# Mutating an antibody Fv against a STAS domain-containing protein

The target is a STAS domain-containing protein from Rhodospirillales, possibly a single domain of it. The antibody's site combines a helix near the C terminus, the tail beyond it, and an N-terminal strand with its flanking loops.

Target sequence: MQAAERTYPVDVPGVGHFVFRKRLIRDQIRIQAEAVRITGGPTDDPDLKDISLAMATLIVLIKEAPAGWNVEYLDPLDRDVSAELWKVFGALRVAEDRFRGGA

Starting Fv: VH: QVQLVQSGAEVKKPGASVKVSCETSGYTFTDYLISWVRQAPGHGLEWMGWINPYSGNTNYAQKLQGRVTMTTDTSTSTAYMELRSLRSDDTAVYYCARDDISKFKLDYWGQGTLVTVSS VL: DIQMTQSPSSVSASVGDRVTITCRASQGIMFFLAWFQHKPGKAPKLLIYAADRLESGVPSRFSGSGSGTDFTLTISSLQPEDFATYYCQQVYSRTLTFGQGTRLEIK

Modelled complex:
């Protein structure tokens, strides 16, 4: 039915196996909208901007995640869970840089 | 069985160019990057750059920018590295390596190609 | 570029010894660190990836640890075939830099 989508399989140590979608321009628009939804409106707080963009990016780009893993259900007060967020996001960024190449 | 087979040794004069080939087999060529790494006598491993065979995009080590070109031929599953304006300190063994970006590792390597630059 | 500094530059050890090699990154690289063994006349051999994951076919006497900027490769009981030069490599940035190498010699 739908044409096969280019995806990035990524093994995140200590968290599990993920499959990410290739980021398109429409996805970037969705990421910005999702980040604003997470913060309840525009914000100038750089820490809140960073975490909301990381969360929004994962919400939009994760196609497959380990069973029971969902970025929206991560407890931000749990230090180990917060580290998982940044580990998964970091792995996505490293993989994307290699798929996109030099620019 | 994943295999990377490189072209044979080369002897060049300063100012010339060299093009090393890396023929791959046993995996889907466009799903992995190819990195090139060299080792000059008495020195450590030096990463030179990578190419993404799917997109054709490259990234080169800063010291080699302008002198190196990496290409692929997807119909033959072969990667190429061309180094121009050769100097005596380019004498090295040159390796190609498969870069598995899903696991962040360079897991399979070619046998190496000795390039000797002498006047 | 991210600089990778290994310590020591060389180590002399006997068969059966425990050997530890360290690698320091000039900035945080999370877990994106690999260790290689390199012998003259052969291609480099991947030992450890993602800081602490053992590559298939590599003996369990090899182990890796660390995250961020400080990483360690350990050989728990040195064997005759382990005499080689060892390299760390960061794969965090777009440039995949190696450490300068640690030469392991038999005493």
């Amino acid at each position: 039915m739908q044409a096969a989508e280019r995806t990035y399989p990524v093994d995140v140590p200590g968290v599990g196996h993920f499959v990410f979608r290739k980021r398109l321009i429409r996805d970037q628009i969705r990421i910005q909208a999702e980040a604003v939804r997470i913060t309840g409106g525009p914000t100038d707080d750089p820490d809140l901007k960073d975490i909301s963009l990381a969360m929004a990016t994962l919400i939009v780009l994760i196609k497959e995640a380990p069973a029971g893993w969902n970025v929206e259900y991560l407890d931000p007060l749990d230090r180990d869970v917060s580290a998982e967020l940044w580990k998964v996001f970091g792995a996505l960024r490293v993989a994307e840089d290699r798929f996109r190449g030099g620019a | 069985q994943v295999q990377l087979v490189q072209s044979g040794a080369e002897v060049k004069k300063p100012g010339a160019s060299v093009k090393v080939s890396c023929e791959t087999s046993g995996y889907t060529f466009t799903d992995y990057l190819i990195s090139w790494v060299r080792q000059a006598p008495g020195h450590g491993l030096e990463w030179m750059g990578w190419i993404n065979p799917y997109s054709g995009n490259t990234n080169y080590a800063q010291k080699l920018q302008g002198r190196v070109t990496m290409t692929t031929d997807t119909s033959t599953s072969t990667a190429y590295m061309e180094l121009r304006s050769l100097r005596s300190d380019d004498t090295a063994v040159y390796y190609c390596a498969r870069d598995d970006i899903s696991k962040f590792k360079l897991d399979y390597w070619g046998q190496g190609t000795l390039v000797t630059v002498s006047s | 570029d991210i600089q990778m500094t290994q310590s020591p530059s060389s180590v002399s050890a006997s068969v059966g010894d425990r050997v530890t090699i360290t690698c320091r990154a000039s900035q945080g690289i999370m877990f994106f660190l690999a260790w290689f063994q390199h012998k003259p006349g052969k291609a480099p051999k991947l030992l450890i990836y993602a800081a602490d994951r053992l590559e298939s076919g590599v003996p369990s006497r090899f182990s890796g640890s660390g995250s961020g900027t400080d990483f360690t490769l350990t050989i728990s009981s040195l064997q005759p075939e382990d005499f080689a030069t060892y390299y760390c490599q960061q794969v965090y940035s777009r440039t995949l830099t190696f450490g300068q190498g640690t030469r392991l010699e038999i005493k």

All structures and binding effects described here are computed predictions, not laboratory measurements. Antibody residues are marked HC or LC, for heavy or light chain, and unmarked residues belong to the target. Numbering is sequential along each chain rather than by an antibody scheme.

The helix offers a nonpolar patch at Gly90, Ala91 and Val94, followed by Asp97, Arg98 and Phe99, while the strand runs from Pro9 to Val12. At the start, CDR-H3 spans strand and helix, the light chain lies mainly along the helix, and CDR-H2 reaches the tail. Each round mutates the working design, meaning the best so far.

Round 1. HC S102T with LC R94L gives a poorer predicted binder than the starting Fv. HC Thr102 keeps serine's backbone hydrogen bond with Asp11, adds a bond to the Pro9 backbone, and extends its packing to Val10 and Asp11. LC Leu94 still lies against Asp97. Removing a positive charge beside that aspartate may cost something, but the contacts alone do not explain the decline. Neither mutation is kept.

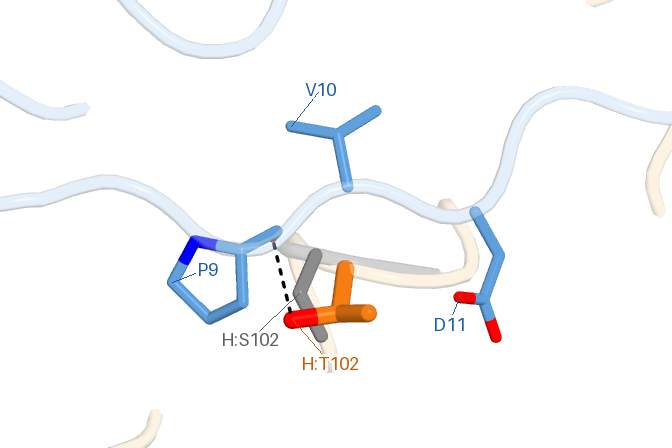
HC S102T beside Pro9, Val10 and Asp11, with the old side chain gray, the new one orange and target residues blue. The close-ups each come from a single predicted structure, whose polar contacts are dashed; the text follows the consensus of the predictions, so the two can differ.

Round 2. HC S55F, HC D99N and LC F32N make a far poorer predicted binder, which cannot be placed reliably on the target. Beforehand, HC Ser55 grazes Phe99, HC Asp99 forms a salt bridge with Arg98, and LC Phe32 covers Gly90, Ala91 and Val94. Lost charge, lost aromatic cover or added bulk could each be responsible. The starting Fv stays.

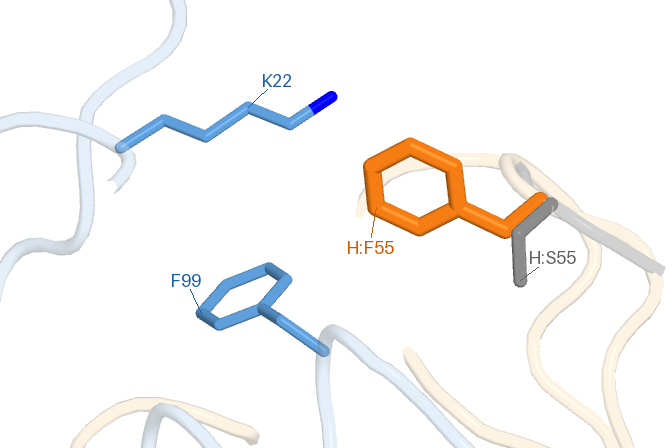
HC S55F overlaid on the earlier design's pose, near Lys22 and Phe99.

Round 3. With HC N52K and HC F104Y, the Fv is again a much poorer predicted binder and is dropped. HC Asn52 originally brushes Arg98 and Phe99, while HC Phe104 sits among Val10, Ala91 and Val94. The variant's position is uncertain, but lysine might repel Arg98, and a tyrosine hydroxyl might lack a partner in those nonpolar surroundings.

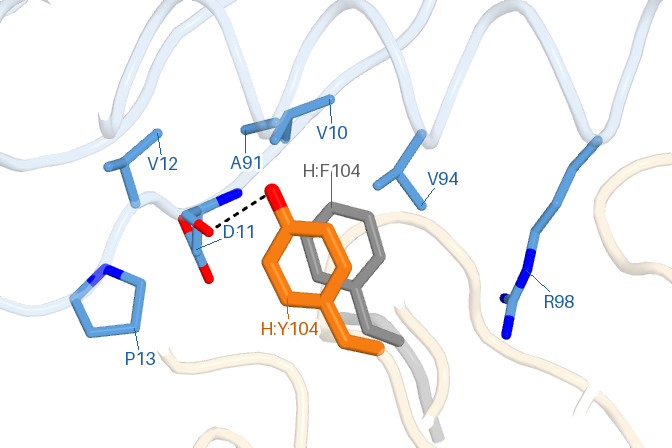
HC F104Y with Val10, Ala91, Val94 and nearby target residues.

Round 4. HC S55M and HC T58Y yield a better predicted binder, which becomes the working design. HC Met55 rests against Phe99, which serine hardly reaches, and a flexible nonpolar side chain suits that ring. HC Tyr58 packs against Ala103, and the backbone hydrogen bond at this position moves from Gly102 to Ala103. HC Asn57 gains bonds to the Arg98 and Gly101 backbones, although it and HC Trp50 stop packing against Gly101. LC Arg94 gains a salt bridge with Asp97. The two mutations' contributions cannot be separated.

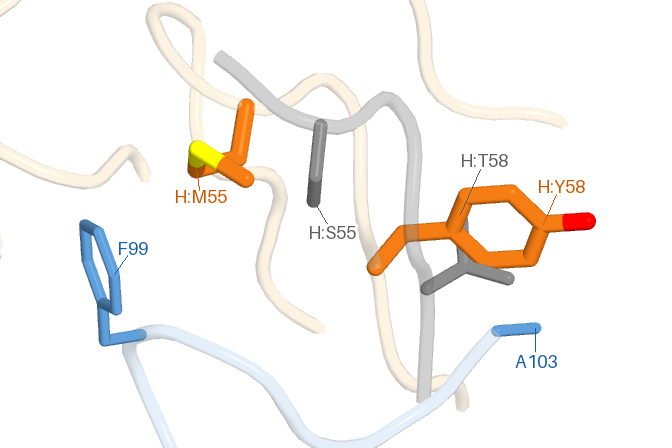
HC S55M and HC T58Y with Phe99 and Ala103.

Round 5. HC N52S alone is a poorer predicted binder and is discarded. Asparagine touches Arg98 and Phe99 only lightly, and serine makes no steady contact, yet the neighbours respond. HC Tyr58's backbone bond slips back to Gly102, HC Met55 picks up Arg6, HC Asn57 loses its Gly101 bond, and LC Arg94 loses its salt bridge. The asparagine may therefore help position CDR-H2.

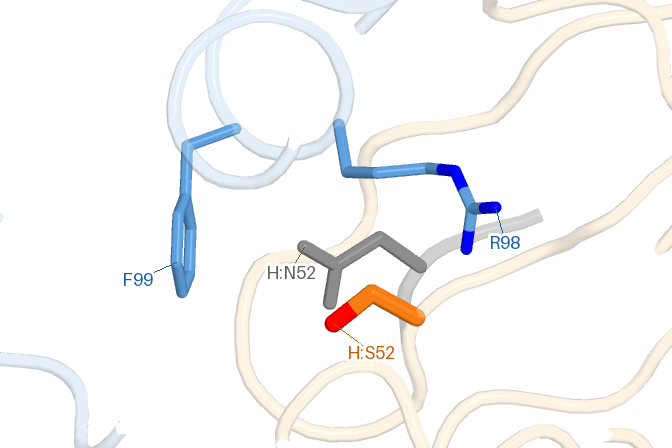
HC N52S near Arg98 and Phe99.

Round 6. Combining HC L33Y, HC F104T and LC Y92F produces a far poorer predicted binder, so none is retained. In the working design, HC Leu33 contacts Arg98, and both HC Phe104 and LC Tyr92 touch Val94. The variant has no dependable placement. Threonine probably underfills the space between strand and helix, though crowding at Arg98 or the lost light-chain hydroxyl could contribute.

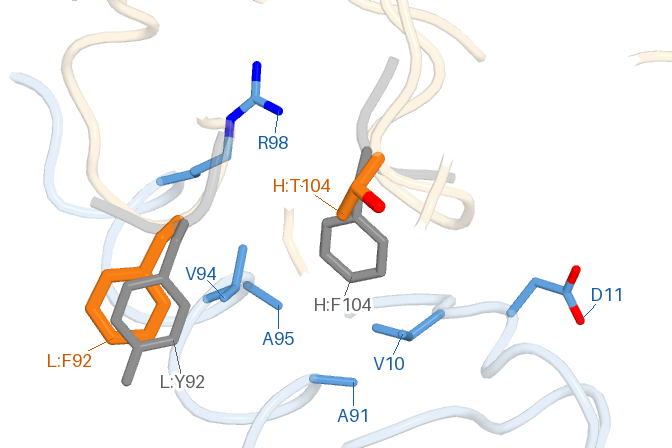
HC F104T and LC Y92F around Val10, Ala91, Val94 and Arg98.

Round 7. HC Y54H leaves predicted binding about unchanged. Tyrosine lies against Arg6, whereas histidine lies against Phe99. Either ring can pack against an arginine or another ring, so one contact may simply replace the other. The working design keeps tyrosine.

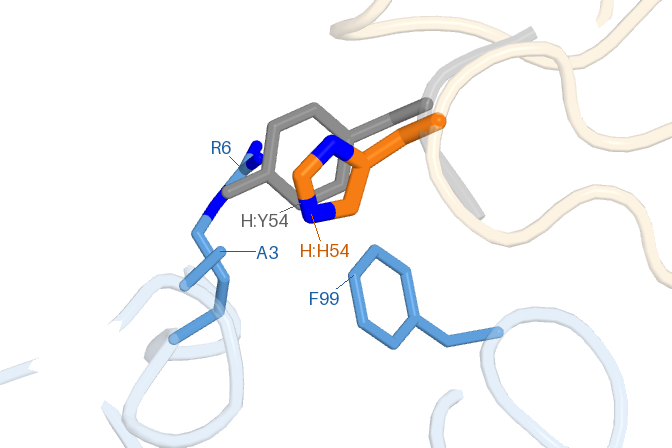
HC Y54H with Ala3, Arg6 and Phe99.

Round 8. HC Y54Q, HC S102M and HC F104I together give a much poorer predicted binder and are set aside. They remove the ring beside Arg6, enlarge a residue whose backbone pairs with Asp11, and take away the ring between Val10 and the helix. Without a trustworthy model of the new contacts, no single mutation can be blamed.

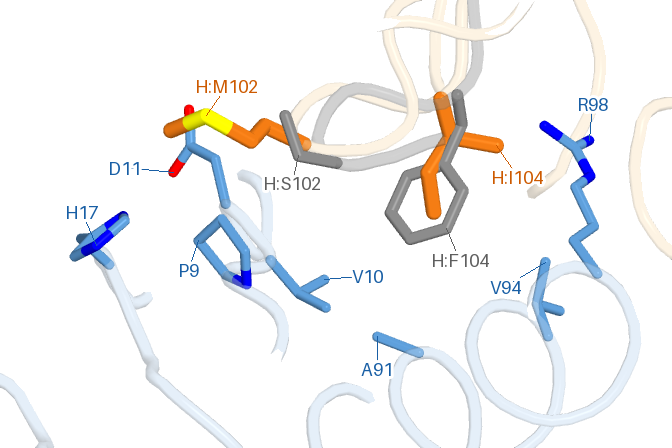
HC S102M and HC F104I near Pro9, Val10, Asp11, Ala91 and Val94.

Round 9. HC D99E makes a better predicted binder and is carried forward. Although HC Asp99 pairs with Arg98 in the starting Fv, it has no steady target contact in the design from round 4. Glutamate restores the salt bridge and packs against the arginine, presumably because its extra methylene brings the same charge within reach. HC Asn52 also gains a hydrogen bond to the Arg98 backbone, and HC Ile101 reaches Ala95.

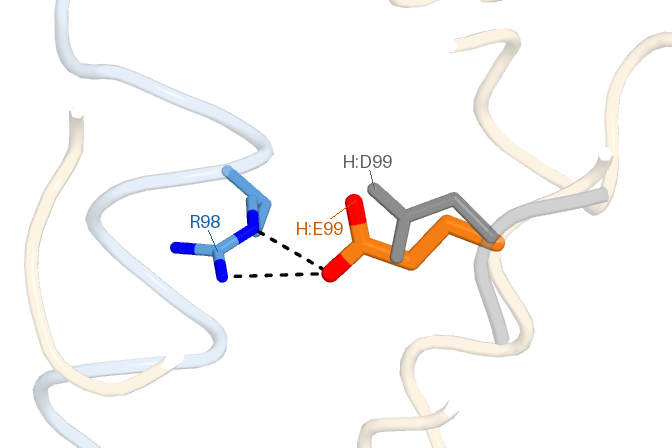
HC D99E beside Arg98.

Round 10. Introducing HC D31E, HC E99L and LC R53M results in a far poorer predicted binder, with no convincing fit to the target. HC Asp31 has no steady contact by this stage, LC Arg53 leans on Pro13, and HC Glu99 holds Arg98. Leucine cannot form that salt bridge, making it the likeliest cause, though it is not tested alone. The working design stands.

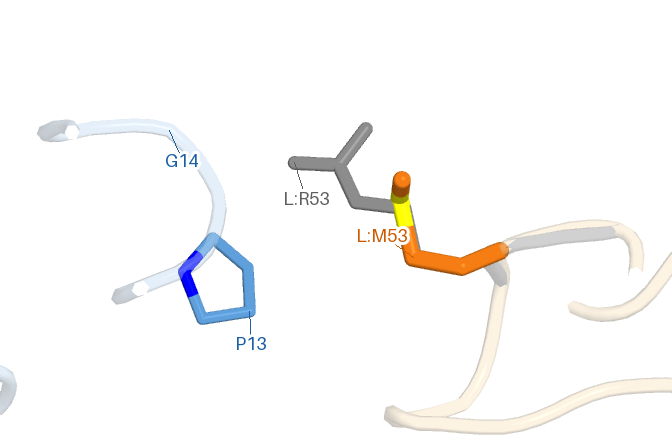
LC R53M overlaid on the earlier design's pose, near Pro13 and Gly14.

Round 11. HC S102T, LC M30I and LC R94L give a better predicted binder, and all three enter the working design. HC Thr102 keeps the Asp11 backbone bond, adds one to the Pro9 backbone, and packs against Pro9 and Val10, as suits a beta-branched residue beside a strand. LC Ile30 retains Lys87 but loses Gly90. LC Leu94 touches Asp97 and Gly101, giving up the salt bridge and the Gly102 contact. HC Glu99 and HC Ile101 lose the packing gained in round 9. Two of these mutations also appear in round 1, so the reversal may reflect LC M30I, the intervening heavy-chain changes, or both.

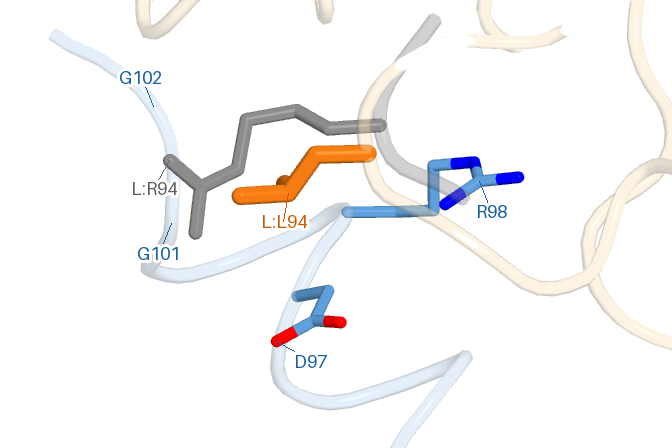
LC R94L with Asp97, Arg98, Gly101 and Gly102.

Round 12. The pair HC I101E and LC L94T makes a far poorer predicted binder and is rejected. HC Ile101 packs against Arg98 and Phe99, but glutamate leaves both and only skims Pro9 and Val10. LC Thr94 keeps Asp97 and loses Gly101. Lost hydrophobic packing at HC 101 seems the larger problem, and a nearby arginine evidently does not guarantee an acid a salt bridge.

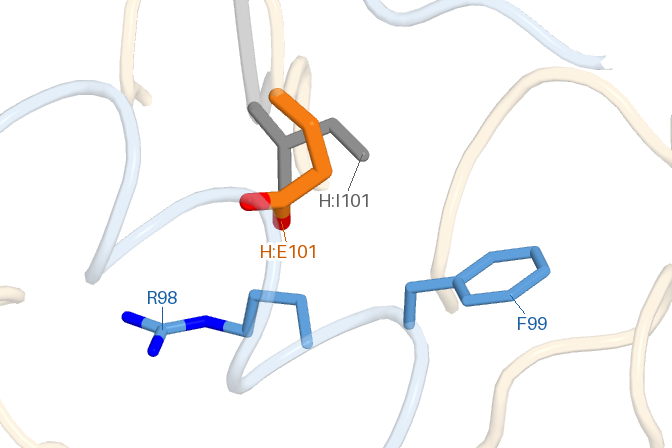
HC I101E with Arg98 and Phe99.

Round 13. With HC K103R, LC F31Y and LC S93G, the Fv is a comparable predicted binder. HC Arg103 preserves the Asp11 salt bridge and adds packing there, LC Tyr31 still meets Pro13 and Lys87, and LC Gly93 keeps the backbone bond to Arg98. HC Phe104 trades Ala91 for Ala95, and HC Glu99 regains packing against Arg98. The chemistry is largely conserved, which may explain the tie. Nothing is adopted.

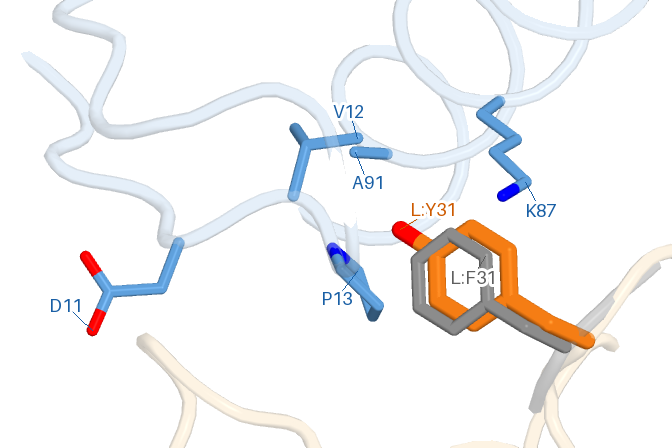
LC F31Y with Pro13, Lys87 and neighbouring target residues.

Round 14. HC F104I on its own gives a poorer predicted binder. Phenylalanine spans Val10, Ala91 and Val94, whereas isoleucine reaches only Val94. New packing of HC Glu99 against Arg98 and LC Phe31 against Val12 does not compensate. Hydrophobicity alone appears insufficient without the ring's reach, and phenylalanine stays.

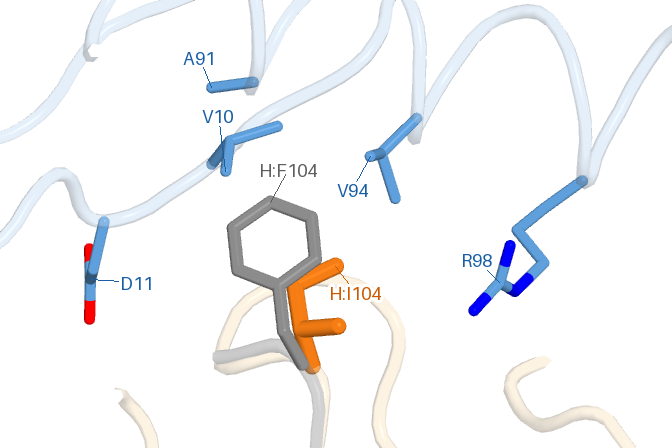
HC F104I among Val10, Asp11, Ala91, Val94 and Arg98.

Round 15. LC F31Y and LC S93G make neither a better nor a poorer predicted binder, and are not kept. The ring at LC 31 holds Pro13 and Lys87 as before, but LC Gly93 loses the backbone bond and only brushes Arg93 and Arg98. HC Phe104 also loses Ala91. Added packing by HC Glu99 on Arg98, and by HC Thr102 and HC Lys103 on Asp11, may offset this. Comparison with round 13 suggests that lysine and arginine serve about equally at HC 103.

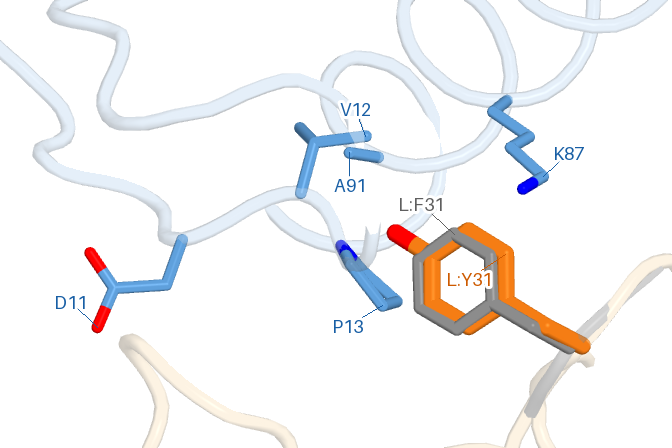
LC F31Y near Asp11, Val12, Pro13, Lys87 and Ala91.

The best design overall is the one from round 11, carrying HC S55M, T58Y, D99E and S102T, with LC M30I and R94L. It is a far better predicted binder than the starting Fv, and its interface is modelled with confidence.

Final Fv: VH: QVQLVQSGAEVKKPGASVKVSCETSGYTFTDYLISWVRQAPGHGLEWMGWINPYMGNYNYAQKLQGRVTMTTDTSTSTAYMELRSLRSDDTAVYYCAREDITKFKLDYWGQGTLVTVSS VL: DIQMTQSPSSVSASVGDRVTITCRASQGIIFFLAWFQHKPGKAPKLLIYAADRLESGVPSRFSGSGSGTDFTLTISSLQPEDFATYYCQQVYSLTLTFGQGTRLEIK

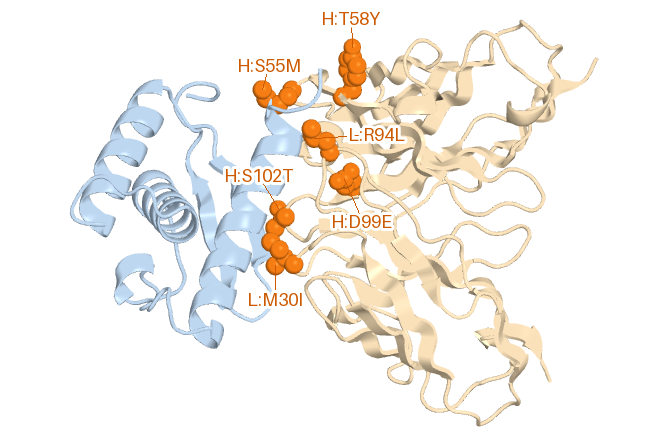
The final complex, with the target pale blue, the binder pale orange and side chains that differ from the start as orange spheres.

The predictions favor a binder that surrounds Arg98, with a long acidic side chain at HC 99, packing from HC Leu33, HC Trp50 and HC Ile101, and hydrogen bonds from HC Asn52, HC Asn57 and the CDR-L3 backbone. They also favor phenylalanine at HC 104 to bridge strand and helix, with LC Phe32 and LC Tyr92 beside it on Val94. The strand is met by backbone pairing at HC 102 and a positive charge at HC 103. HC Met55 and HC Tyr58 extend the contact over Phe99 and Ala103, although their benefit is seen only as a pair.

Conservative swaps appear tolerated at HC 54, HC 103 and LC 31. The predictions argue directly against shortening HC Asn52 to serine or replacing HC Phe104 with isoleucine. Less certainly, since the evidence comes from combined mutations, they argue against neutralizing HC 99, charging HC 101 or putting a polar group at HC 104.